# Reshaping a minibinder's interface with a flavodoxin-like protein

The target was a flavodoxin-like domain-containing protein from Coriobacteriia.

Target sequence: MSGKGYSIVFSSRTGNTAELAETVREALPEGTCEYFGSVNDAVDGGFDSDGNRDHSECSIANGNNKSGFDGSDSSYGDGSCANSAIPASETLFVGFWTNQGVADRETQQLLGQLRNRTIFLYGTAGFGGSEAYFQAILDKTKAFIDDSNTVIGTFMCQGKMPHSVRERYVKMKEQPDHMPNIDTMIENFDKALSHPDANDLEKLANLVSKAIEQ

Starting binder sequence: MSKEEQAILLEFIFYIFYFIDENEDYFTDEEIDELEKLVKRADYEKNIEMLEEILRRIKRIVEERRQ

The two are predicted to dock like this:
């Protein structure tokens, strides 16, 4: 009975995976979500293998703003050792964004630390629309998960891509030496623009509900 | 080229330009122009290894110049 609750941990660069994480939270039974937060908050403050503190230590603003009580509240006071604060829930809903055909590095690091947990793995990719590609990303990402864990479900969908790179492609298309696949690149931006869409989120919610019934 | 391989190629090209755009202050216009030409060549040749090398190079440049 203890540990029946769920934790939702995600990495999101542009908000796509955060939309998935909110959908997961909404699909869980009321009162069962014990943690909702980014991967950085879950593993932040770790240290390297030689026992020194990680270079990414939480930094607290200098006290040089004496006239301004800084906007950071005292709830940061015990965050200095958050590296051991991986949520204790037996079941984790781990969300990632795709970086070079696999889950982002922060998600890889979290997954590598998990032991004896139940995991639901969900993510986004800017290039997609192929179930084969999504499955390849999931397979590579699962390779970071120790055998002591159990993966109870997976989900991927396309996610909208930053407009600045589309603008670059449009400019490049005006050059006679543009990349031959430039039209395909632009079309993917336009196709991805609406994702995650309502159908993606409904599929995710249904998969989450099914996964927790077991 | 499979649909999976094509998606990986396009993802690399996208991420290289996304990384450059997010970090443009660390690059000169001439460096960006050279990088663009290298990416075009790698795409024409379908050379994913070359794209990997470009990405490693630009990440290293930003790391060194950021401190």
């Amino acid at each position: 009975m203890s540990g029946k609750g769920y934790s939702i941990v995600f990495s999101s660069r542009t908000g796509n995976t955060a939309e998935l994480a909110e959908t997961v939270r909404e699909a869980l039974p009321e009162g069962t979500c014990e943690y909702f937060g980014s991967v950085n908050d879950a593993v932040d403050g770790g240290f390297d293998s030689d026992g020194n503190r990680d270079h990414s230590e939480c930094s607290i603003a200098n006290g040089n703003n004496k006239s301004g009580f800084d906007g950071s509240d005292s709830s940061y006071g015990d965050g200095s050792c958050a590296n051991s604060a991986i949520p204790a829930s037996e079941t984790l809903f781990v969300g990632f964004w795709t970086n070079q055909g696999v889950a982002d590095r922060e998600t890889q690091q979290l997954l590598g630390q998990l032991r004896n947990r139940t995991i639901f793995l969900y993510g986004t990719a800017g290039f997609g629309g192929s179930e084969a590609y999504f499955q390849a990303i999931l397979d590579k990402t699962k390779a970071f998960i120790d055998d002591s864990n159990t993966v109870i479900g997976t989900f991927m969908c396309q996610g909208k891509m930053p407009h600045s790179v589309r603008e670059r492609y449009v400019k490049m298309k005006e050059q006679p030496d543009h990349m031959p696949n430039i039209d395909t690149m632009i079309e993917n931006f336009d196709k991805a623009l609406s994702h995650p869409d309502a159908n993606d989120l409904e599929k995710l919610a249904n998969l989450v509900s099914k996964a927790i019934e077991q | 080229m499979s649909k999976e391989e094509q998606a990986i190629l396009l993802e690399f090209i996208f991420y290289i330009f996304y990384f450059i755009d997010e970090n443009e202050d660390y690059f000169t216009d001439e460096e960006i122009d050279e990088l663009e030409k290298l990416v075009k060549r790698a795409d024409y040749e379908k050379n994913i290894e070359m794209l990997e090398e470009i990405l490693r190079r630009i990440k290293r440049i930003v790391e060194e110049r950021r401190q």

All structures and outcomes below were computed, and none was confirmed by experiment.

## Trial 1: E11W/D21L

E11W/D21L removed two acids from the binder's first helix. Glu11 had touched target Phe127 and hydrogen-bonded to Tyr133, while Asp21 had formed a salt bridge with target Arg168.

The modelled interface deteriorated sharply, leaving the starting design as the running best. No reliable binding orientation emerged, so contacts could not explain the loss.

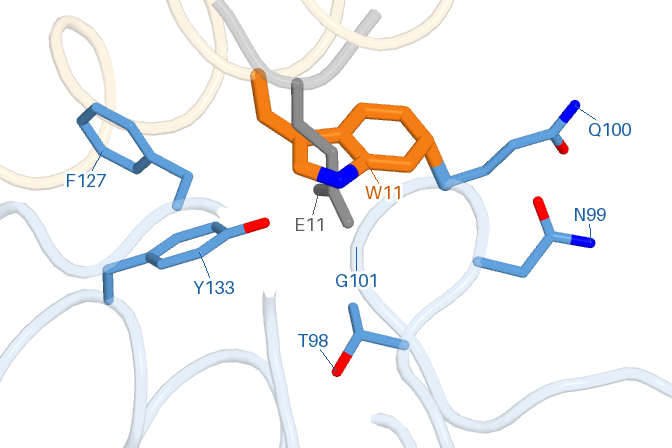
E11W is shown with the old side chain in gray, the new one in orange, and target residues including Phe127 and Tyr133 in blue. Only one of the repeated predictions is pictured each time, with dashes for its possible hydrogen bonds; a bond that most other predictions lack is treated as absent in the text.

## Trial 2: Y18L/D21N

Before Y18L/D21N, binder Tyr18 lay against target Arg13, Pro162 and Val165, and Asp21 paired with target Arg168.

The variant was predicted to bind more tightly and became the running best. Leu18 kept the tyrosine's partners, while Asn21 hydrogen-bonded to target Ser164 and Arg168. Leucine plausibly suited the nonpolar proline and valine, and an amide can both donate and accept hydrogen bonds, so either replacement could have helped.

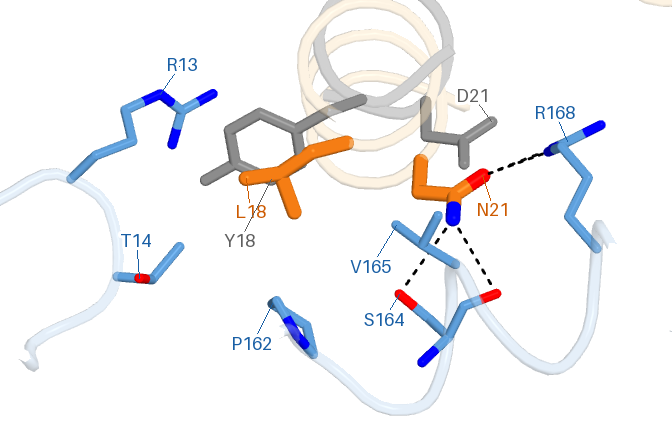
Y18L/D21N appears beside target Arg13, Pro162, Ser164, Val165 and Arg168.

## Trial 3: F14G/E22Y

F14G/E22Y altered binder Phe14, nestled among target Phe127, Met161, Pro162 and Val165, and binder Glu22, salt-bridged to target Arg13.

Computed to be strongly unfavorable, the pair was discarded. The binder shifted, with Gly14 only grazing target Met161, Val165 and Tyr169, and Tyr22 brushing target Gly45 and Gly46. Glycine probably left a cavity and loosened the helix, though the lost salt bridge may have contributed.

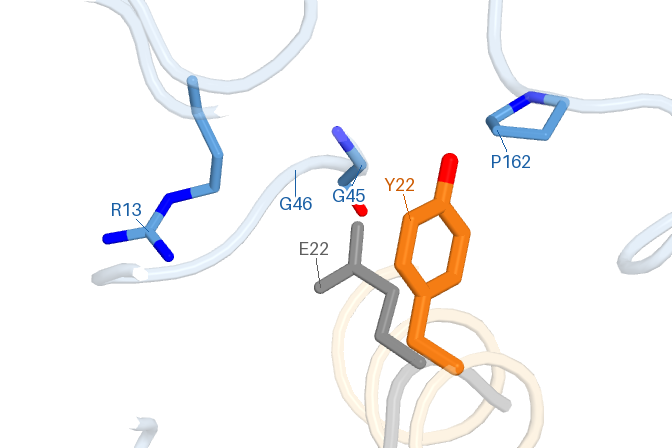
E22Y is drawn with target Arg13, Gly45 and Gly46.

## Trial 4: E4I/F14Q

E4I/F14Q changed the same phenylalanine along with binder Glu4, which had touched target Tyr133 and paired with Lys140.

The modelled interface improved, and both replacements were carried forward. Ile4 rested on Ala132, Tyr133 and Ala136 of a target helix. Gln14 touched target Met161 and hydrogen-bonded to Tyr169 and the Gly126 backbone. Isoleucine likely matched its nonpolar patch, while glutamine could satisfy polar groups that phenylalanine could not.

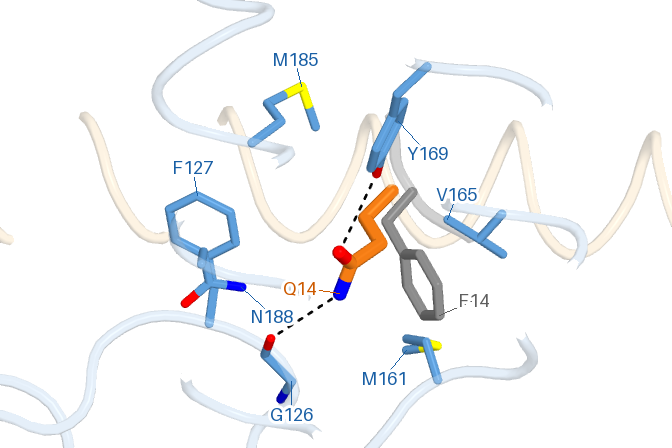
F14Q sits among target Gly126, Phe127, Met161 and Tyr169.

## Trial 5: E22D/E52F

E22D/E52F shortened binder Glu22, the partner of target Arg13, and replaced Glu52, which reached target Gln100 from the binder's third helix.

Predicted binding was essentially unchanged, and the running best stood. Asp22 preserved the salt bridge and Phe52 still met Gln100, suggesting an even exchange.

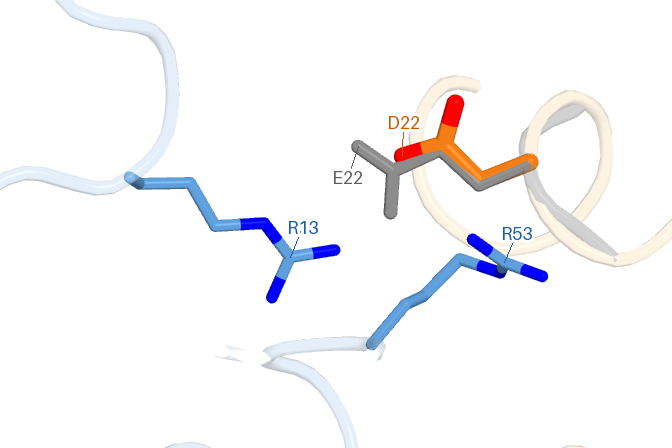
E22D is shown with target Arg13 and Arg53.

## Trial 6: Y15D/E22D

Y15D/E22D repeated that shortening and replaced binder Tyr15, which had leaned on target Arg13 and Trp97.

This design was predicted to bind more weakly and was dropped. Asp15 scarcely reached target Asn99, Asp22 lost hold of Arg13, and binder Gln14 lost its bond to target Gly126. Since E22D had been tolerated before, losing the tyrosine's packing was the likelier cause.

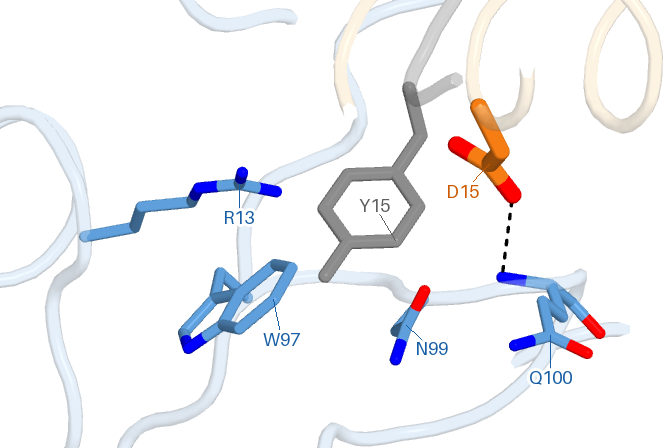
Y15D appears with target Arg13, Trp97 and Asn99.

## Trial 7: I4Y/A7V

I4Y/A7V enlarged two binder residues touching target Tyr133: Ala7 and Ile4, the latter also covering target Ala132 and Ala136.

The modelled interface held level, so neither was kept. Tyr4 added a hydrogen bond to the target's Ala132 backbone, and Val7 reached target Phe127. Binder Glu11, however, lost its bond to the target's Gly126 backbone, perhaps offsetting those gains.

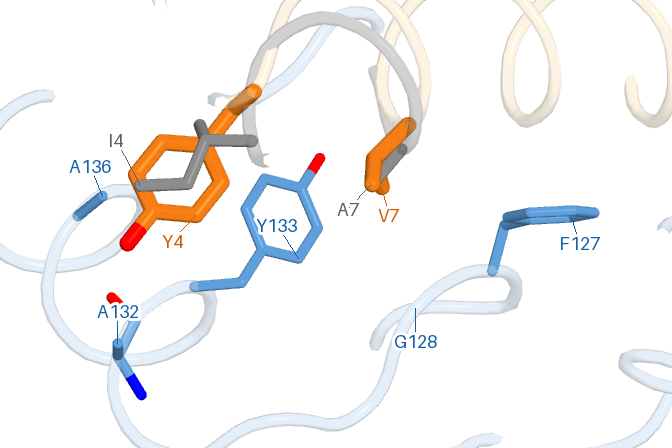
I4Y/A7V is drawn beside target Phe127, Ala132, Tyr133 and Ala136.

## Trial 8: A7L/K40A

Before A7L/K40A, binder Ala7 touched only target Tyr133. Lys40, on the binder's second helix, bonded to target Asp177 and lay along His178 and Met179.

The combination was computed to be favorable and became the running best. Leu7 spanned target Phe127 and Tyr133, Ala40 retained only Met179, and binder Glu52 gained a hydrogen bond to target Gln100. Better coverage of the aromatic rings may have outweighed the lost salt bridge, although neither replacement was tested alone.

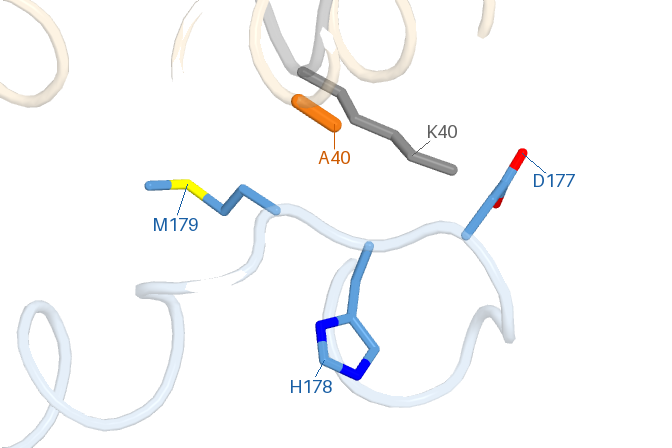
K40A is shown near target Asp177, His178 and Met179.

## Trial 9: Y15A/L18K

Y15A/L18K replaced two binder residues contacting target Arg13. Tyr15 had also met target Trp97, and Leu18 had touched target Thr14, Met161, Pro162 and Val165.

Much weaker binding was predicted, and the pair was rejected. Ala15 made no lasting contact, while Lys18 kept Met161 and Pro162 but brought its positive charge close to Arg13. Lost packing and charge repulsion probably both hurt.

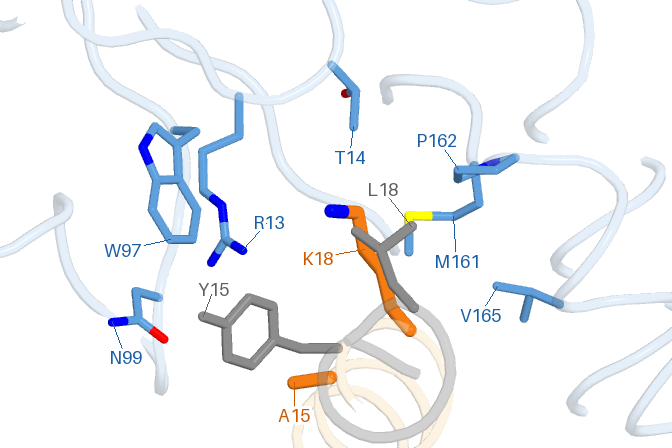
Y15A/L18K appears with target Arg13, Trp97, Met161 and Pro162.

## Trial 10: I4V/R56A

I4V/R56A trimmed binder Ile4, seated on target Ala132, Tyr133 and Ala136, and binder Arg56, which had no consistent target partner.

The computed effect was neutral, and the running best stayed. Val4 gave up only Ala136, apparently a dispensable contact, and Ala56 remained off the interface.

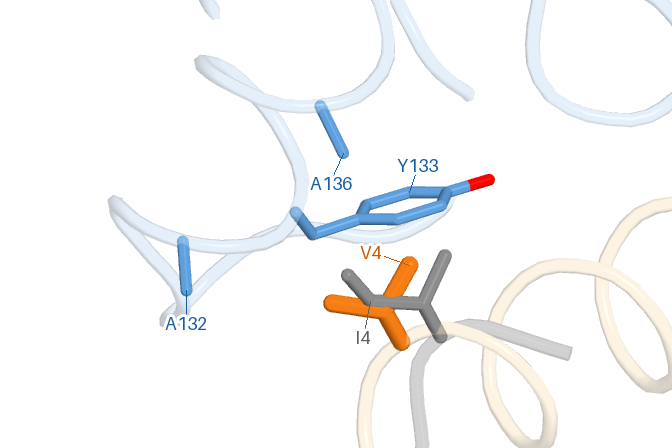
I4V is drawn with target Ala132, Tyr133 and Ala136.

## Trial 11: I8V/E11D

I8V/E11D shortened binder Ile8, which touched target Gln100 and Gly101, and binder Glu11, which lay along target Ala125 to Phe127 and hydrogen-bonded to Gly126 and Tyr133.

Predicted binding hardly moved, and the variant was set aside. Val8 kept both neighbors, while Asp11 bonded to target Tyr133 and the backbone of Gly126 and Phe127. The carboxylate seemed to matter more than side-chain length.

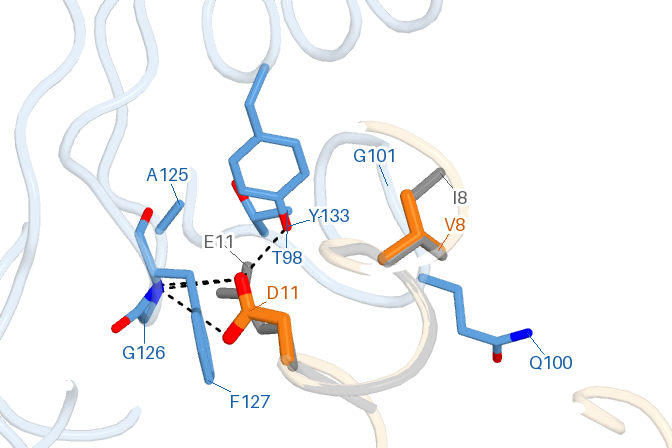
I8V/E11D is shown among target Gln100, Gly101, Gly126, Phe127 and Tyr133.

## Trial 12: L55H/K59H

L55H/K59H changed the binder's third helix, where Leu55 had no stable target contact and Lys59 paired with target Asp54.

The modelled interface fared about the same, so neither was adopted. Neither histidine engaged the target steadily. The lost salt bridge was probably worth little, as is common for charge pairs exposed to water.

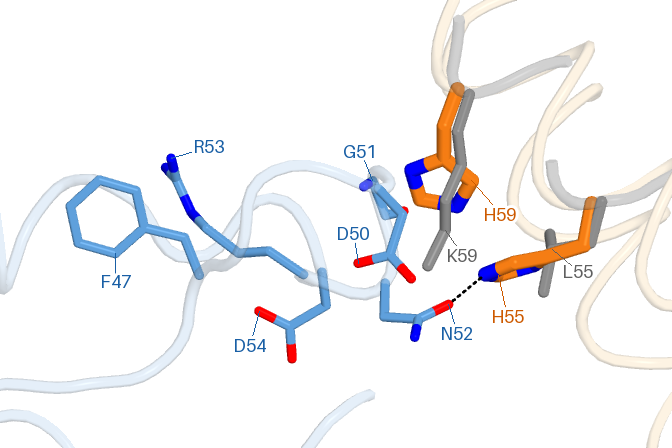
L55H/K59H appears with target Phe47, Asp50 and Asp54.

## Trial 13: E22Q/E52N

E22Q/E52N neutralized binder Glu22, salt-bridged to target Arg13, and binder Glu52, hydrogen-bonded to target Gln100.

No clear difference was computed, and the running best remained. Asn52 maintained the hydrogen bond, whereas Gln22 merely skimmed Arg13. Neither negative charge appeared essential.

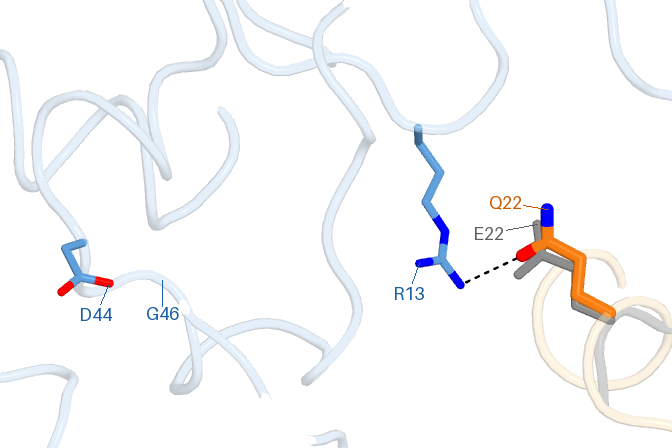
E22Q is drawn with target Arg13, Asp44 and Gly46.

## Trial 14: I13V/K59I

Before I13V/K59I, binder Ile13 pressed against target Met179 and Met185, and Lys59 paired with target Asp54.

The variant was predicted to bind about as well and was not retained. Val13 still reached both methionines, presumably providing enough nonpolar surface. Ile59 found no regular partner, again suggesting that this salt bridge added little.

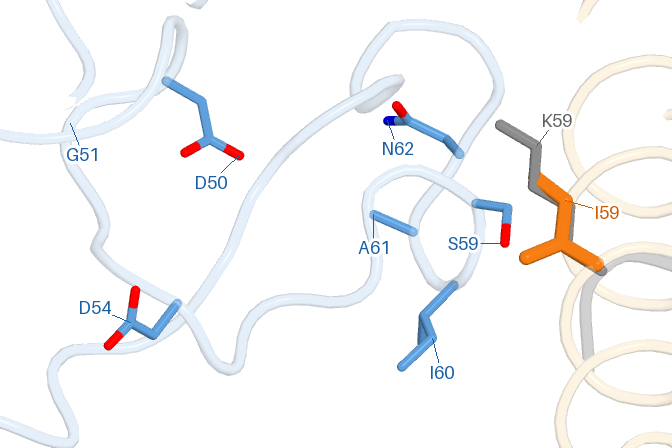
K59I is shown with target Asp50, Asp54 and Ile60.

## Trial 15: E11D/Y15L

E11D/Y15L altered binder Glu11, bonded to target Gly126 and Tyr133, and binder Tyr15, resting on target Arg13 and Trp97.

With the modelled interface no better or worse, the running best stood. Asp11 kept both hydrogen bonds, and Leu15 met target Trp97 and Asn99. Set against the aspartate and alanine variants, this suggested that position 15 needed hydrophobic bulk but not necessarily a ring.

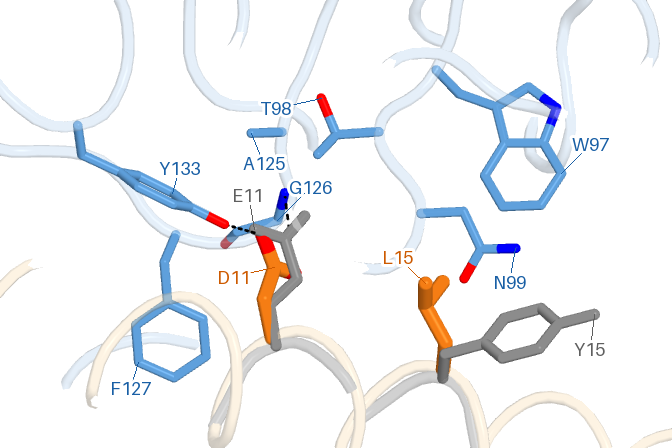
E11D/Y15L appears beside target Trp97, Asn99, Gly126 and Tyr133.

## Trial 16: E11F/F12S

E11F/F12S removed the binder carboxylate that bonded to target Gly126 and Tyr133, together with the Phe12 ring that touched target Gln100.

The pair was computed to be highly unfavorable and was discarded. Phe11 contacted target Thr98, Gly126, Phe127 and Met161 without hydrogen bonding, Ser12 hardly reached Gln100, and binder Gln14 lost its bond to target Tyr169. Echoing the tryptophan variant, an aromatic at position 11 may have left polar groups unsatisfied, though losing Phe12 could also have mattered.

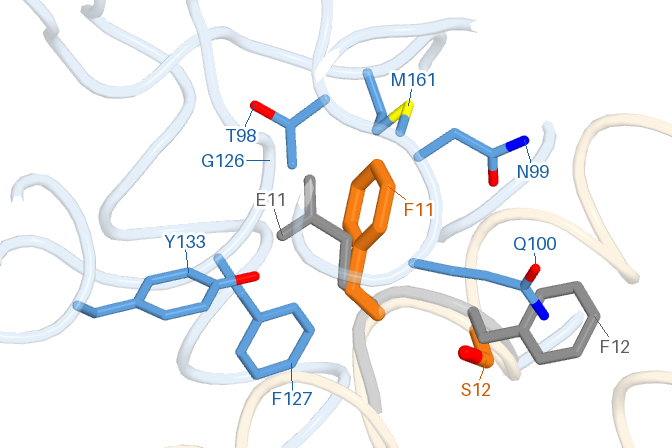
E11F/F12S is drawn among target Gln100, Gly126, Phe127 and Tyr133.

## Trial 17: L7H/L55Y

L7H/L55Y replaced binder Leu7, which covered target Phe127 and Tyr133, and binder Leu55, which lacked a steady target partner.

Predicted affinity stayed similar, and the running best was unchanged. His7 met both rings and Tyr55 reached target Asp50. Histidine's flat face may have substituted adequately for leucine.

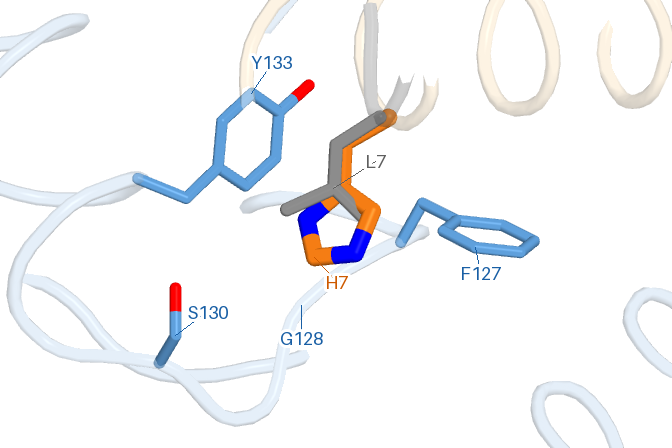
L7H is shown beside target Phe127 and Tyr133.

## The final design and what the predictions favor

The best design combined E4I/A7L/F14Q/Y18L/D21N/K40A, from trials 2, 4 and 8. Its interface was modelled with confidence, and it was predicted to bind far more tightly than the start.

Final binder sequence: MSKIEQLILLEFIQYIFLFINENEDYFTDEEIDELEKLVARADYEKNIEMLEEILRRIKRIVEERRQ

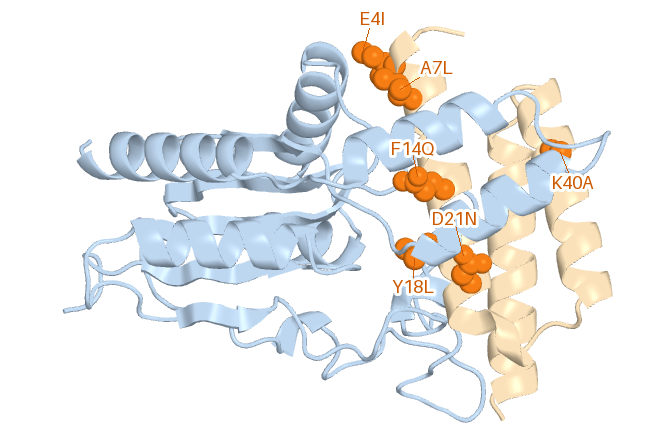
The final complex shows the target in pale blue and the binder in pale orange, with side chains that differ from the start as orange spheres.

The predictions favored a binder whose first helix carried most of the interface, although paired replacements left each position's role an inference. They preferred a nonpolar side chain at binder position 4 against target Ala132 and Tyr133, leucine or histidine at 7 over target Phe127 and Tyr133, hydrophobic bulk at 15 beside target Trp97, and leucine at 18 against target Pro162 and Val165. Between these, they favored hydrogen-bonding groups: an acid at 11 for target Gly126 and Tyr133, glutamine at 14 for target Tyr169, and asparagine at 21 for target Ser164 and Arg168.

Alanine sufficed at binder position 40, while position 22 and the third helix generally tolerated change without benefit. The predictions disfavored designs with an aromatic at 11, serine at 12, glycine at 14, a small or acidic residue at 15, or a positive charge at 18 beside target Arg13.